Reshaping a minibinder for a nuclear transport factor 2 family protein

The target is a nuclear transport factor 2 family protein from Rhabdothermincola.

Target sequence: MSGPDALARRAAQRYVDAVNDADGERLLALFDEHATLLHPTGRYEGHASIRRFYEEIVFAGRARLRPGRLVAEDRTAMLEFFATSPLADADAAPLRTLDVFTVDGNGAITELVVYYL

Starting binder sequence: SEEEELRRQLLRLKAAIEELLRQVKAAPRWDAKIGAGPFFVKMQFLQLVRDSRRALAARGLTFSEGIDEIIRETEGLSAEFERVNAELKRASQ

Predicted structure:
């Protein structure tokens, strides 16, 4: 039986795996159908909008996420990422982000906020 | 020097954005690879600027005029890319 922090932690871990596998359907299945993604490029509400973001930026860029620290409490998980892409400058540092996941009682992501550090 | 190294890094990222701008202007049709590249390079540029500004601020310093100009020029290139990319995307629908 998972507690609320375990649900949030699991969602963050599954997110990393789905992104790194470039598995858009598995990734979308992690999100509630009315979930919100807040990213510097915009606010994306619902599966159709979120799918377009991942397809047009993350998967098109073949992004690779190296997870850092993961902290979860209640229905919130905070996960550091070090992101690379073959489209990025290889000599520049990986992009550092902090992703904040909020899940519901079933572990579905209802909100994801991406901070670039 | 630290400023010379920063200038070199910023100019390399600016040149990468310039090349991406040339590519989108020459592209016969839009695809997501064309649109995605400038995001990653722009974010690397912004990260370098933020990190460098923070490091200078900890020492009570700010960017030189030369560094500020590179930043402004690169921001202009990025804005031009966004305009050209959006038009190409619309024209390719």
């Amino acid at each position: 039986m998972s507690g609320p922090d375990a649900l949030a932690r699991r969602a963050a871990q599954r997110y990393v795996d789905a992104v790194n596998d470039a598995d858009g359907e598995r990734l979308l299945a992690l999100f509630d159908e009315h979930a919100t993604l807040l990213h510097p490029t915009g606010r994306y509400e619902g599966h159709a909008s979120i799918r377009r973001f991942y397809e047009e930026i993350v998967f098109a860029g073949r992004a690779r996420l190296r997870p850092g620290r993961l902290v979860a409490e209640d229905r919130t998980a905070m996960l550091e990422f070090f992101a690379t892409s073959p489209l990025a400058d290889a000599d520049a540092a990986p992009l550092r982000t902090l992703d904040v996941f909020t899940v519901d009682g079933n572990g579905a992501i209802t909100e994801l906020v991406v901070y670039y550090l | 020097s630290e400023e010379e190294e920063l200038r070199r890094q910023l100019l390399r990222l600016k040149a990468a954005i310039e090349e991406l701008l040339r590519q989108v202007k020459a592209a016969p049709r839009w695809d997501a690879k064309i649109g995605a590249g400038p995001f990653f390079v722009k974010m690397q540029f912004l990260q370098l600027v933020r990190d460098s500004r923070r490091a200078l601020a900890a020492r009570g310093l700010t960017f030189s005029e030369g560094i500020d100009e590179i930043i402004r020029e690169t921001e202009g290139l990025s804005a031009e890319f966004e305009r050209v990319n959006a038009e190409l995307k619309r024209a390719s629908q």

All structures and effects on binding described here are computed rather than measured.

The first mutant carries p.Met43Arg, in the binder's second helix, where methionine rests against the target's Leu95 and Tyr116. Does predicted binding drop? Yes, it drops steeply, and the binder can no longer be placed reliably. In this sequence, bringing a charge against those largely nonpolar side chains may be costly. The starting binder remains the working design.

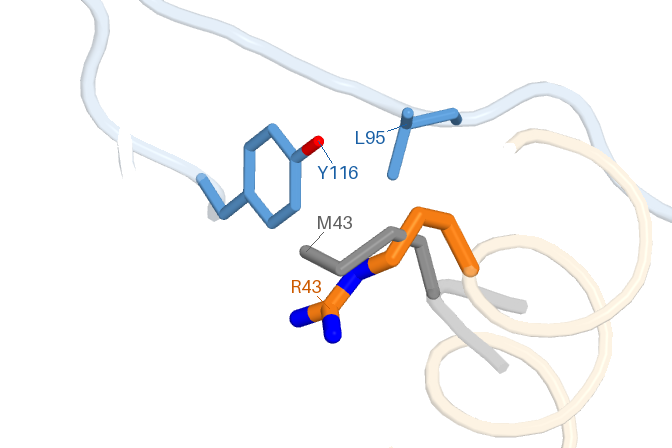
The site of p.Met43Arg, with the old side chain gray, the new one orange, and target Leu95 and Tyr116 blue. Here and below, any dashes link polar atoms that lie close in one sampled model; the description keeps to bonds found in a majority of the models.

Binder Ala79, in the third helix, has no lasting contact with the target. Is binding predicted to be better with p.Ala79Glu? No, it is about the same. Glutamate does not engage the target either, and although binder Arg50 picks up a contact with target Leu117, the replacement is not kept.

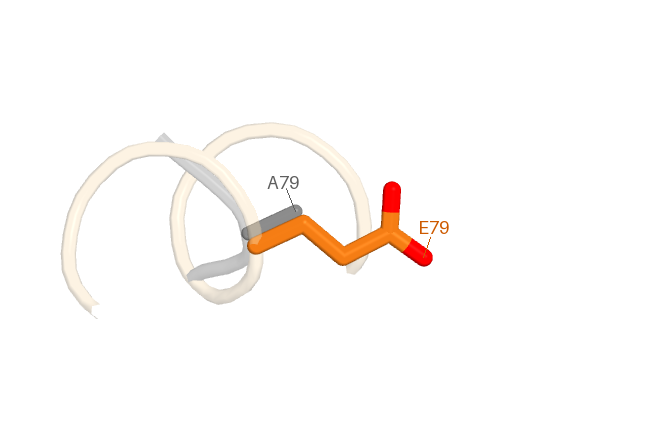
The site of p.Ala79Glu, with no target residue near enough to draw.

Gln44, in the binder's second helix, lies against target Ala88, Asp89, Ala92 and Leu95 and hydrogen-bonds to the backbone of Asp89 and Ala93. Does p.Gln44Glu do anything to predicted binding? Yes, it weakens it greatly, leaving no dependable bound arrangement. Glutamate has nearly the same shape, so the likely trouble is chemical: it lacks the amide's hydrogen-bond donor and brings a negative charge toward Asp89.

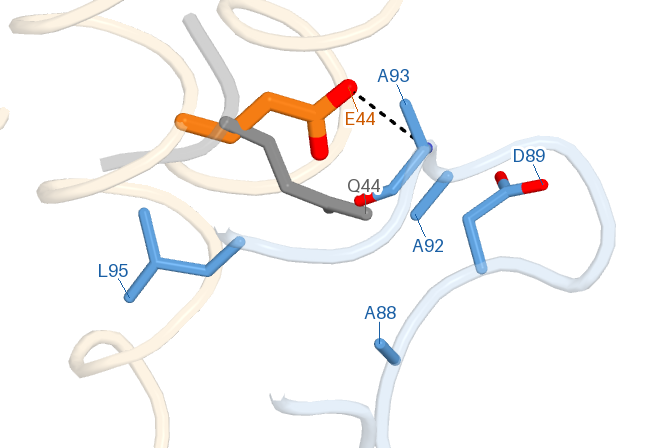
A view of p.Gln44Glu with target Ala88, Asp89, Ala92, Ala93 and Leu95.

One turn along, binder Gln47 hydrogen-bonds to the backbone of target Pro94 and Arg96 and leans on Leu95 and Arg96. Is p.Gln47Glu favourable or unfavourable for binding? Strongly unfavourable, by prediction, and the binder's position becomes uncertain. An acid might seem a good partner for Arg96, but glutamate cannot donate a hydrogen bond to a backbone carbonyl, which probably matters more.

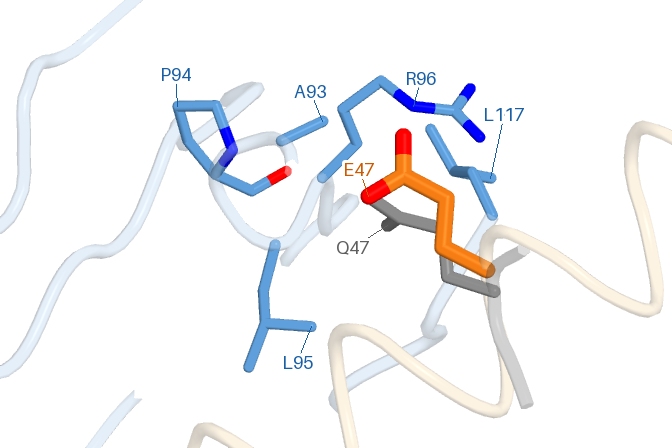
The p.Gln47Glu mutant overlaid on the working design, with target Ala93, Pro94, Leu95, Arg96 and Leu117.

In the binder's first helix, Leu13 touches target Asp89. Judge the p.Leu13Phe mutant: does modelled binding drop? No, it holds steady. Phenylalanine touches Asp89 too, while binder Phe40 trades target Ala88 for Leu95. The position seems to have room for a larger neutral side chain without profiting from it, and leucine stays.

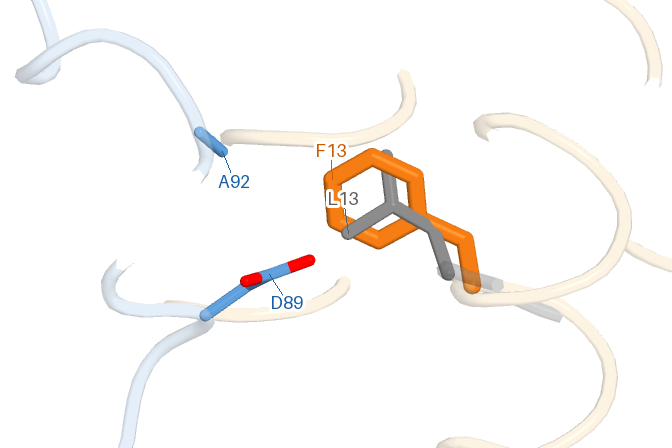
A view of p.Leu13Phe with target Asp89 and Ala92.

The next mutant combines p.Ala32Leu and p.Phe39Tyr in the second helix with p.Lys89Leu in the third. Binder Ala32 touches target Glu56, Lys89 forms a salt bridge with that same glutamate, and Phe39 sits among target His39, Thr41, Ile57 and Tyr116. Is binding expected to be better? No, far worse, with no credible complex. Added bulk, a hydroxyl in a snug site or the removed charge could each contribute, and this mutant cannot separate them.

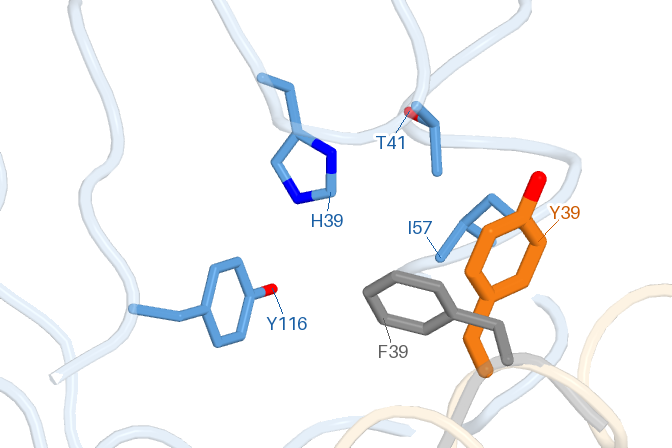
The p.Phe39Tyr replacement overlaid on the working design, with target His39, Thr41, Ile57 and Tyr116.

Return to binder Leu13, beside target Asp89. Does p.Leu13Glu affect predicted binding at all? Yes, it weakens it. Two negative charges now lie close together and probably repel. Nearby, binder Gln44 stops resting on Asp89, and target Ala88 loses its contact with binder Phe40 while gaining one with Val41.

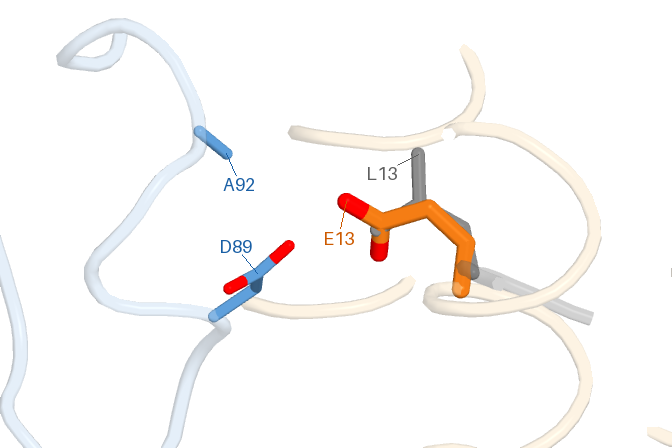
A view of p.Leu13Glu with target Asp89 and Ala92.

Now take p.Gln47His, replacing the binder glutamine that bonds to the backbone of target Pro94 and Arg96. Is it favourable or unfavourable? It is predicted to be very unfavourable, and no trustworthy placement emerges. Histidine can form hydrogen bonds, but its rigid ring presumably cannot match the reach and geometry of glutamine's amide.

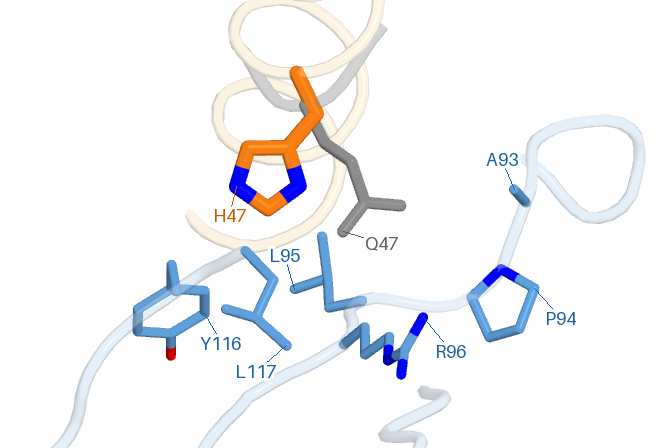
A view of p.Gln47His with target Ala93, Pro94, Leu95, Arg96, Tyr116 and Leu117.

Consider p.Leu13Asp, p.Val41Ser and p.Gln47Asp together. Binder Leu13 meets target Asp89, Gln47 makes its backbone bonds, and Val41, in the second helix, only grazes target Leu87, Ala88 and Asp89. Does computed binding drop? Yes, sharply, and the new contacts cannot be read with confidence. Acids have already done harm separately at positions 13 and 47, so both aspartates are suspects, while the serine's part is unknown.

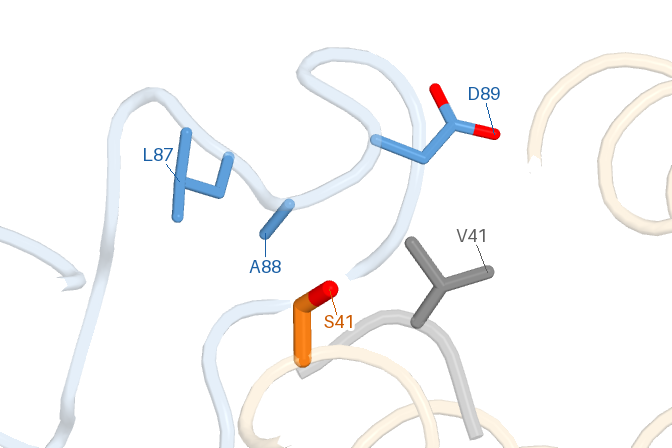
The p.Val41Ser replacement overlaid on the working design, with target Leu87, Ala88 and Asp89.

Lys33, early in the binder's second helix, just brushes target Ala60 and Leu87. Does the binder do better with p.Lys33Glu? Yes, predicted binding is better. Glu33 forms a salt bridge with target Arg62 and settles against Leu87. Reversing the charge apparently recruits an arginine that lysine could not pair with. This mutant becomes the working design.

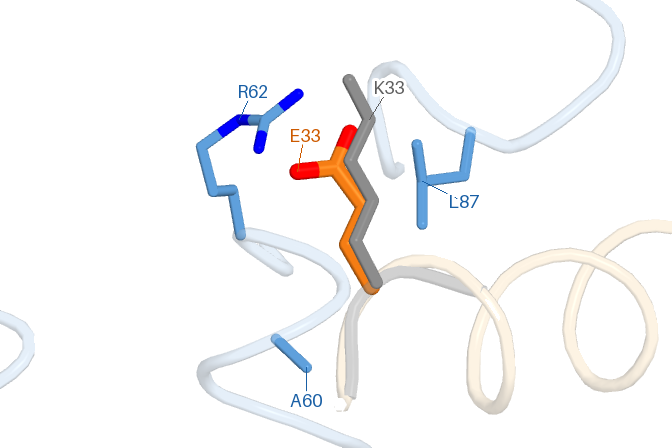
A view of p.Lys33Glu with target Ala60, Arg62 and Leu87.

Onto that design come p.Leu13Met, p.Ala32Asp and p.Phe40Val. Binder Leu13 touches target Asp89, and binder Ala32 now skims target Glu55, Glu56 and Ala60. Phe40, in the second helix, nestles among target Ile57, Gly61, Ala63, Ser85 and Ala88. Do these replacements change predicted binding? Yes, they weaken it severely, and no convincing complex remains. Valine may underfill the ring's space, and aspartate may repel the target's glutamates, but neither effect is isolated.

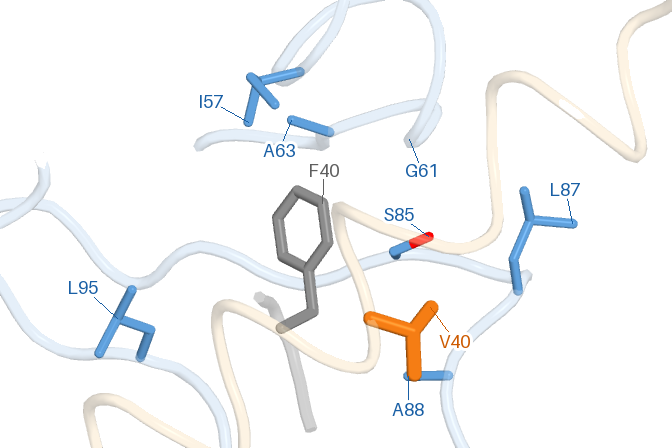
A view of p.Phe40Val with target Ile57, Gly61, Ala63, Ser85, Leu87, Ala88 and Leu95.

With Glu33 in place, binder Met43 still rests on target Leu95 and Tyr116. Is p.Met43Arg favourable or unfavourable in this setting? Unfavourable, though the predicted loss is smaller than before. Arginine reaches both of methionine's partners, so the contacts alone do not explain the decline. Its charge may be a poorer match here, and methionine stays.

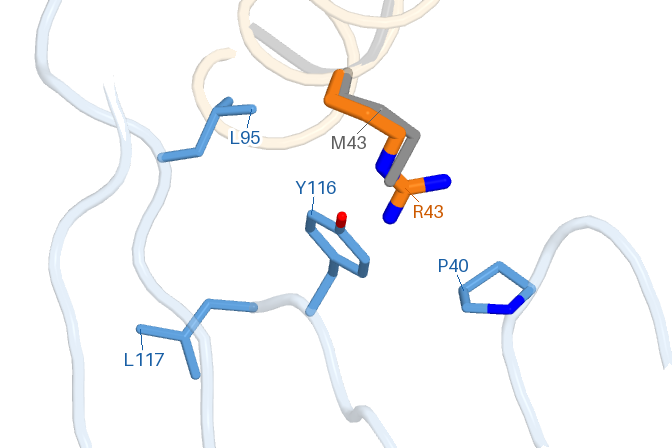
A view of p.Met43Arg with target Pro40, Leu95, Tyr116 and Leu117.

Gly76, in the binder's third helix, has no regular partner on the target. Judge p.Gly76Ala: does expected binding drop? No, it holds level. Alanine also stays clear of the target, although binder Arg12 gains a salt bridge with target Asp91. Alanine generally suits helices better than glycine, but no benefit shows here and it is not carried forward.

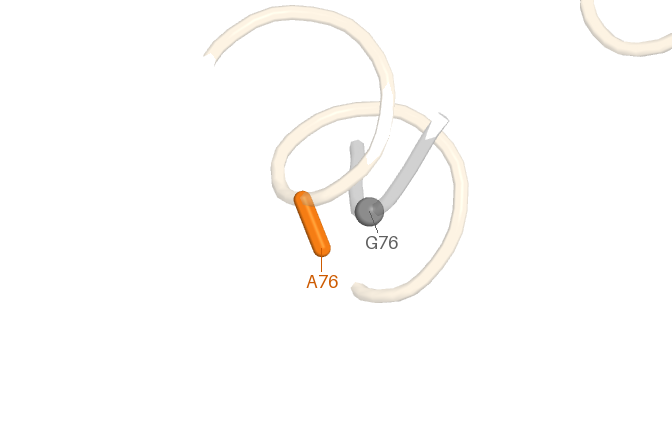
The site of p.Gly76Ala, with no target residue near enough to draw.

Farther along that helix, binder Lys89 pairs its charge with target Glu56. Is modelled binding better with p.Lys89Met? No, it is worse. Methionine is similarly long but uncharged, and it keeps no stable contact with the target, which suggests that the salt bridge contributes.

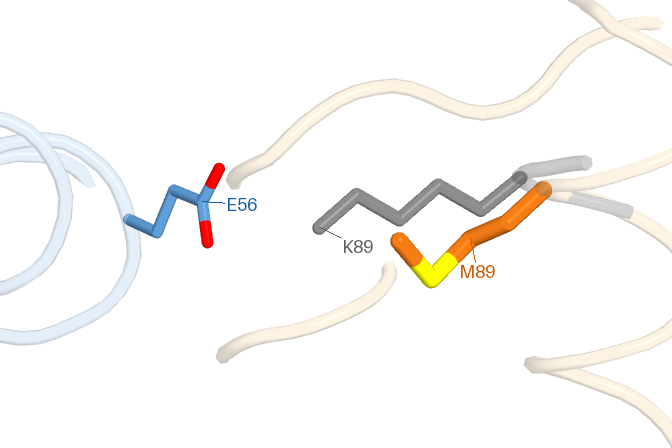
A view of p.Lys89Met with target Glu56.

Ala36, in the binder's second helix, sits against target Ala60. Does p.Ala36Leu do anything to predicted binding? Yes, it weakens it a great deal. Leucine reaches target Ile57 and Leu87 as well as Ala60, but binder Phe40 loses target Ile57 and Ala63 and picks up Leu87. The larger side chain seems to crowd its aromatic neighbour out of place, so extra contacts need not mean a better fit.

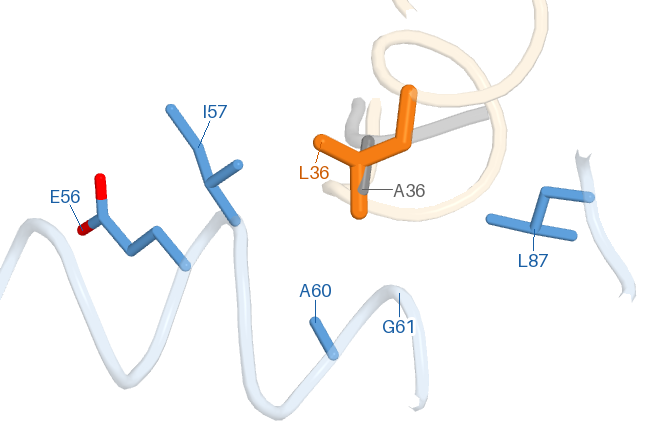
A view of p.Ala36Leu with target Glu56, Ile57, Ala60, Gly61 and Leu87.

Another mutant joins p.Ala27Arg, in a loop, with p.Asp51His and p.Ser52Ala in the second helix. Binder Ala27 and Ser52 have no consistent target partners, and in the working design Asp51 only grazes target Leu117. Is the set favourable or unfavourable? Neither; it looks neutral in the prediction and is not adopted. None of the new side chains holds on to the target, which may be why, though binder Phe40 gains target Leu87 and binder Met43 gains target Pro40.

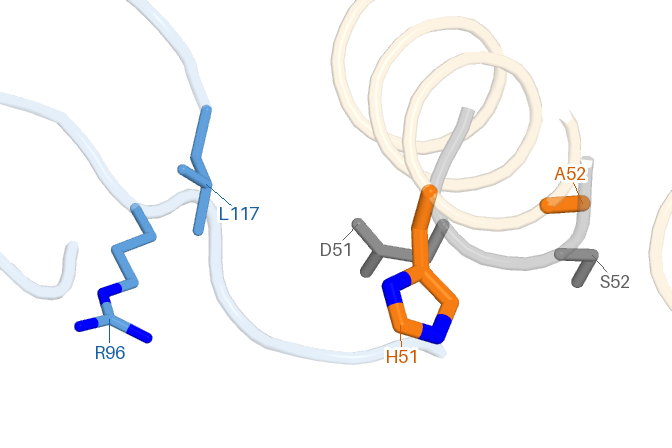
A view of p.Asp51His and p.Ser52Ala with target Arg96 and Leu117.

Now judge p.Pro38Phe, p.Met43Arg and p.Arg59Gln, all in the second helix. Binder Pro38 and Arg59 lack lasting target contacts, while Met43 lies on target Leu95 and Tyr116. Does predicted binding drop? No, it climbs, and all three enter the working design. Arg43 keeps methionine's partners, and Phe38 and Gln59 do not engage the target. Binder Ala36 gains target Ile57, binder Phe40 exchanges target Ala88 for Leu95, and binder Gln44 loses its bond to the backbone of target Ala93.

These shifts do not clearly explain the gain. Since Arg43 alone does harm in the same design, one or both companions presumably outweigh or alter its effect. Removing a proline may steady the helix, but no mutant tests that alone.

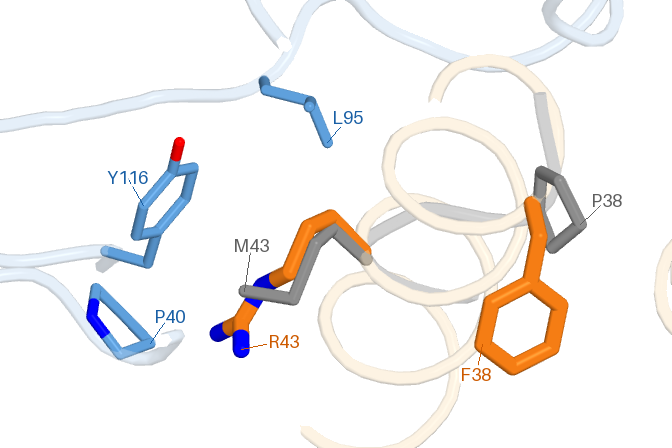
A view of p.Met43Arg and p.Pro38Phe with target Pro40, Leu95 and Tyr116.

Binder Phe39 is still surrounded by target His39, Thr41, Ile57 and Tyr116. Is binding predicted to be better with p.Phe39Gln? No, much worse, and the binder has no well-defined position. A flexible polar amide is probably a poor substitute for a flat hydrophobic ring among these neighbours.

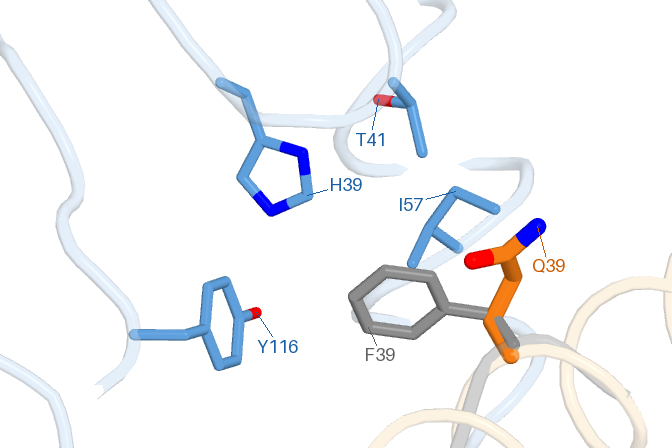
The p.Phe39Gln mutant overlaid on the working design, with target His39, Thr41, Ile57 and Tyr116.

Take p.Glu33Phe, p.Ala36Gln and p.Phe39Val together. Binder Glu33 pairs with target Arg62 and touches Leu87, binder Ala36 meets target Ile57 and Ala60, and Phe39 fills the site just described. Does computed binding change at all? Yes, it weakens drastically, with no reliable structure for the complex. Losing a salt bridge, enlarging position 36 and removing the ring are all plausible causes, though their shares are unknown.

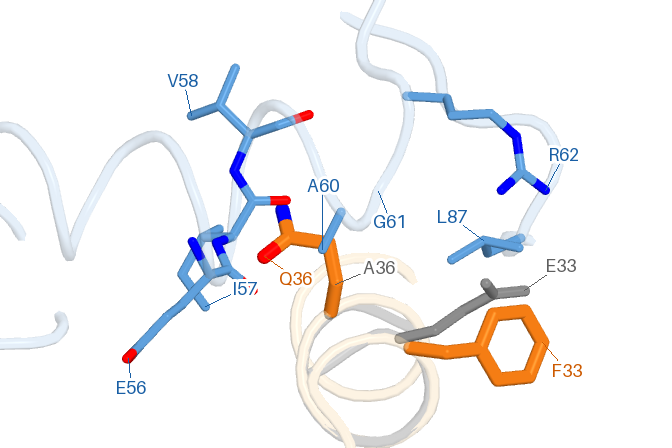
The p.Glu33Phe and p.Ala36Gln replacements overlaid on the working design, with target Glu56, Ile57, Val58, Ala60, Gly61, Arg62 and Leu87.

The best design overall carries p.Lys33Glu, p.Pro38Phe, p.Met43Arg and p.Arg59Gln. It is predicted to bind far better than the starting binder, with a confidently modelled interface.

Final binder sequence: SEEEELRRQLLRLKAAIEELLRQVKAAPRWDAEIGAGFFFVKRQFLQLVRDSRRALAAQGLTFSEGIDEIIRETEGLSAEFERVNAELKRASQ

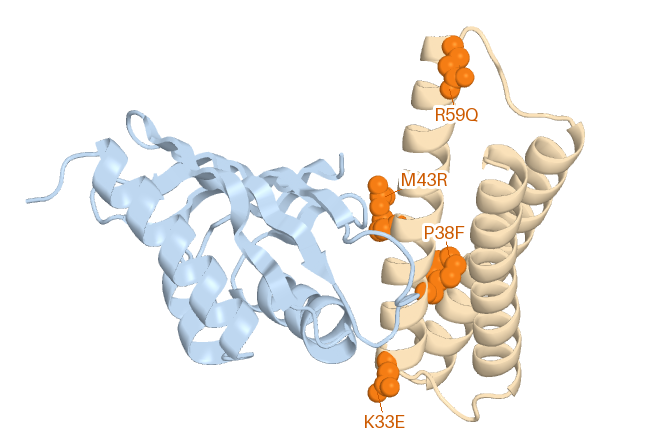
The whole final complex, with the target pale blue, the binder pale orange and the side chains that differ from the start as orange spheres.

For this target, the predictions favour an interface built mainly on the binder's second helix. They favour phenylalanine at 39, against target His39, Thr41, Ile57 and Tyr116, and probably at 40, although that ring is only replaced alongside other residues. A small alanine at 36 appears to leave Phe40 room. Glutamines at 44 and 47 supply neutral amides for the target's backbone at Asp89, Pro94 and Arg96. Position 43 lays a long side chain on target Leu95 and Tyr116, with methionine preferred in single replacements and arginine coming out ahead only together with binder Phe38 and Gln59.

Around this core, the predictions favour matched charges: binder Glu33 for target Arg62 and binder Lys89 for target Glu56. The final model also pairs binder Arg12 with target Asp89 and binder Asp51 with target Arg96, though neither pair is tested alone. The changes to avoid are acids at binder positions 13 and 44 near target Asp89, an acid or histidine at 47, extra bulk at 36, loss of the ring at 39 and loss of the positive charge at 89.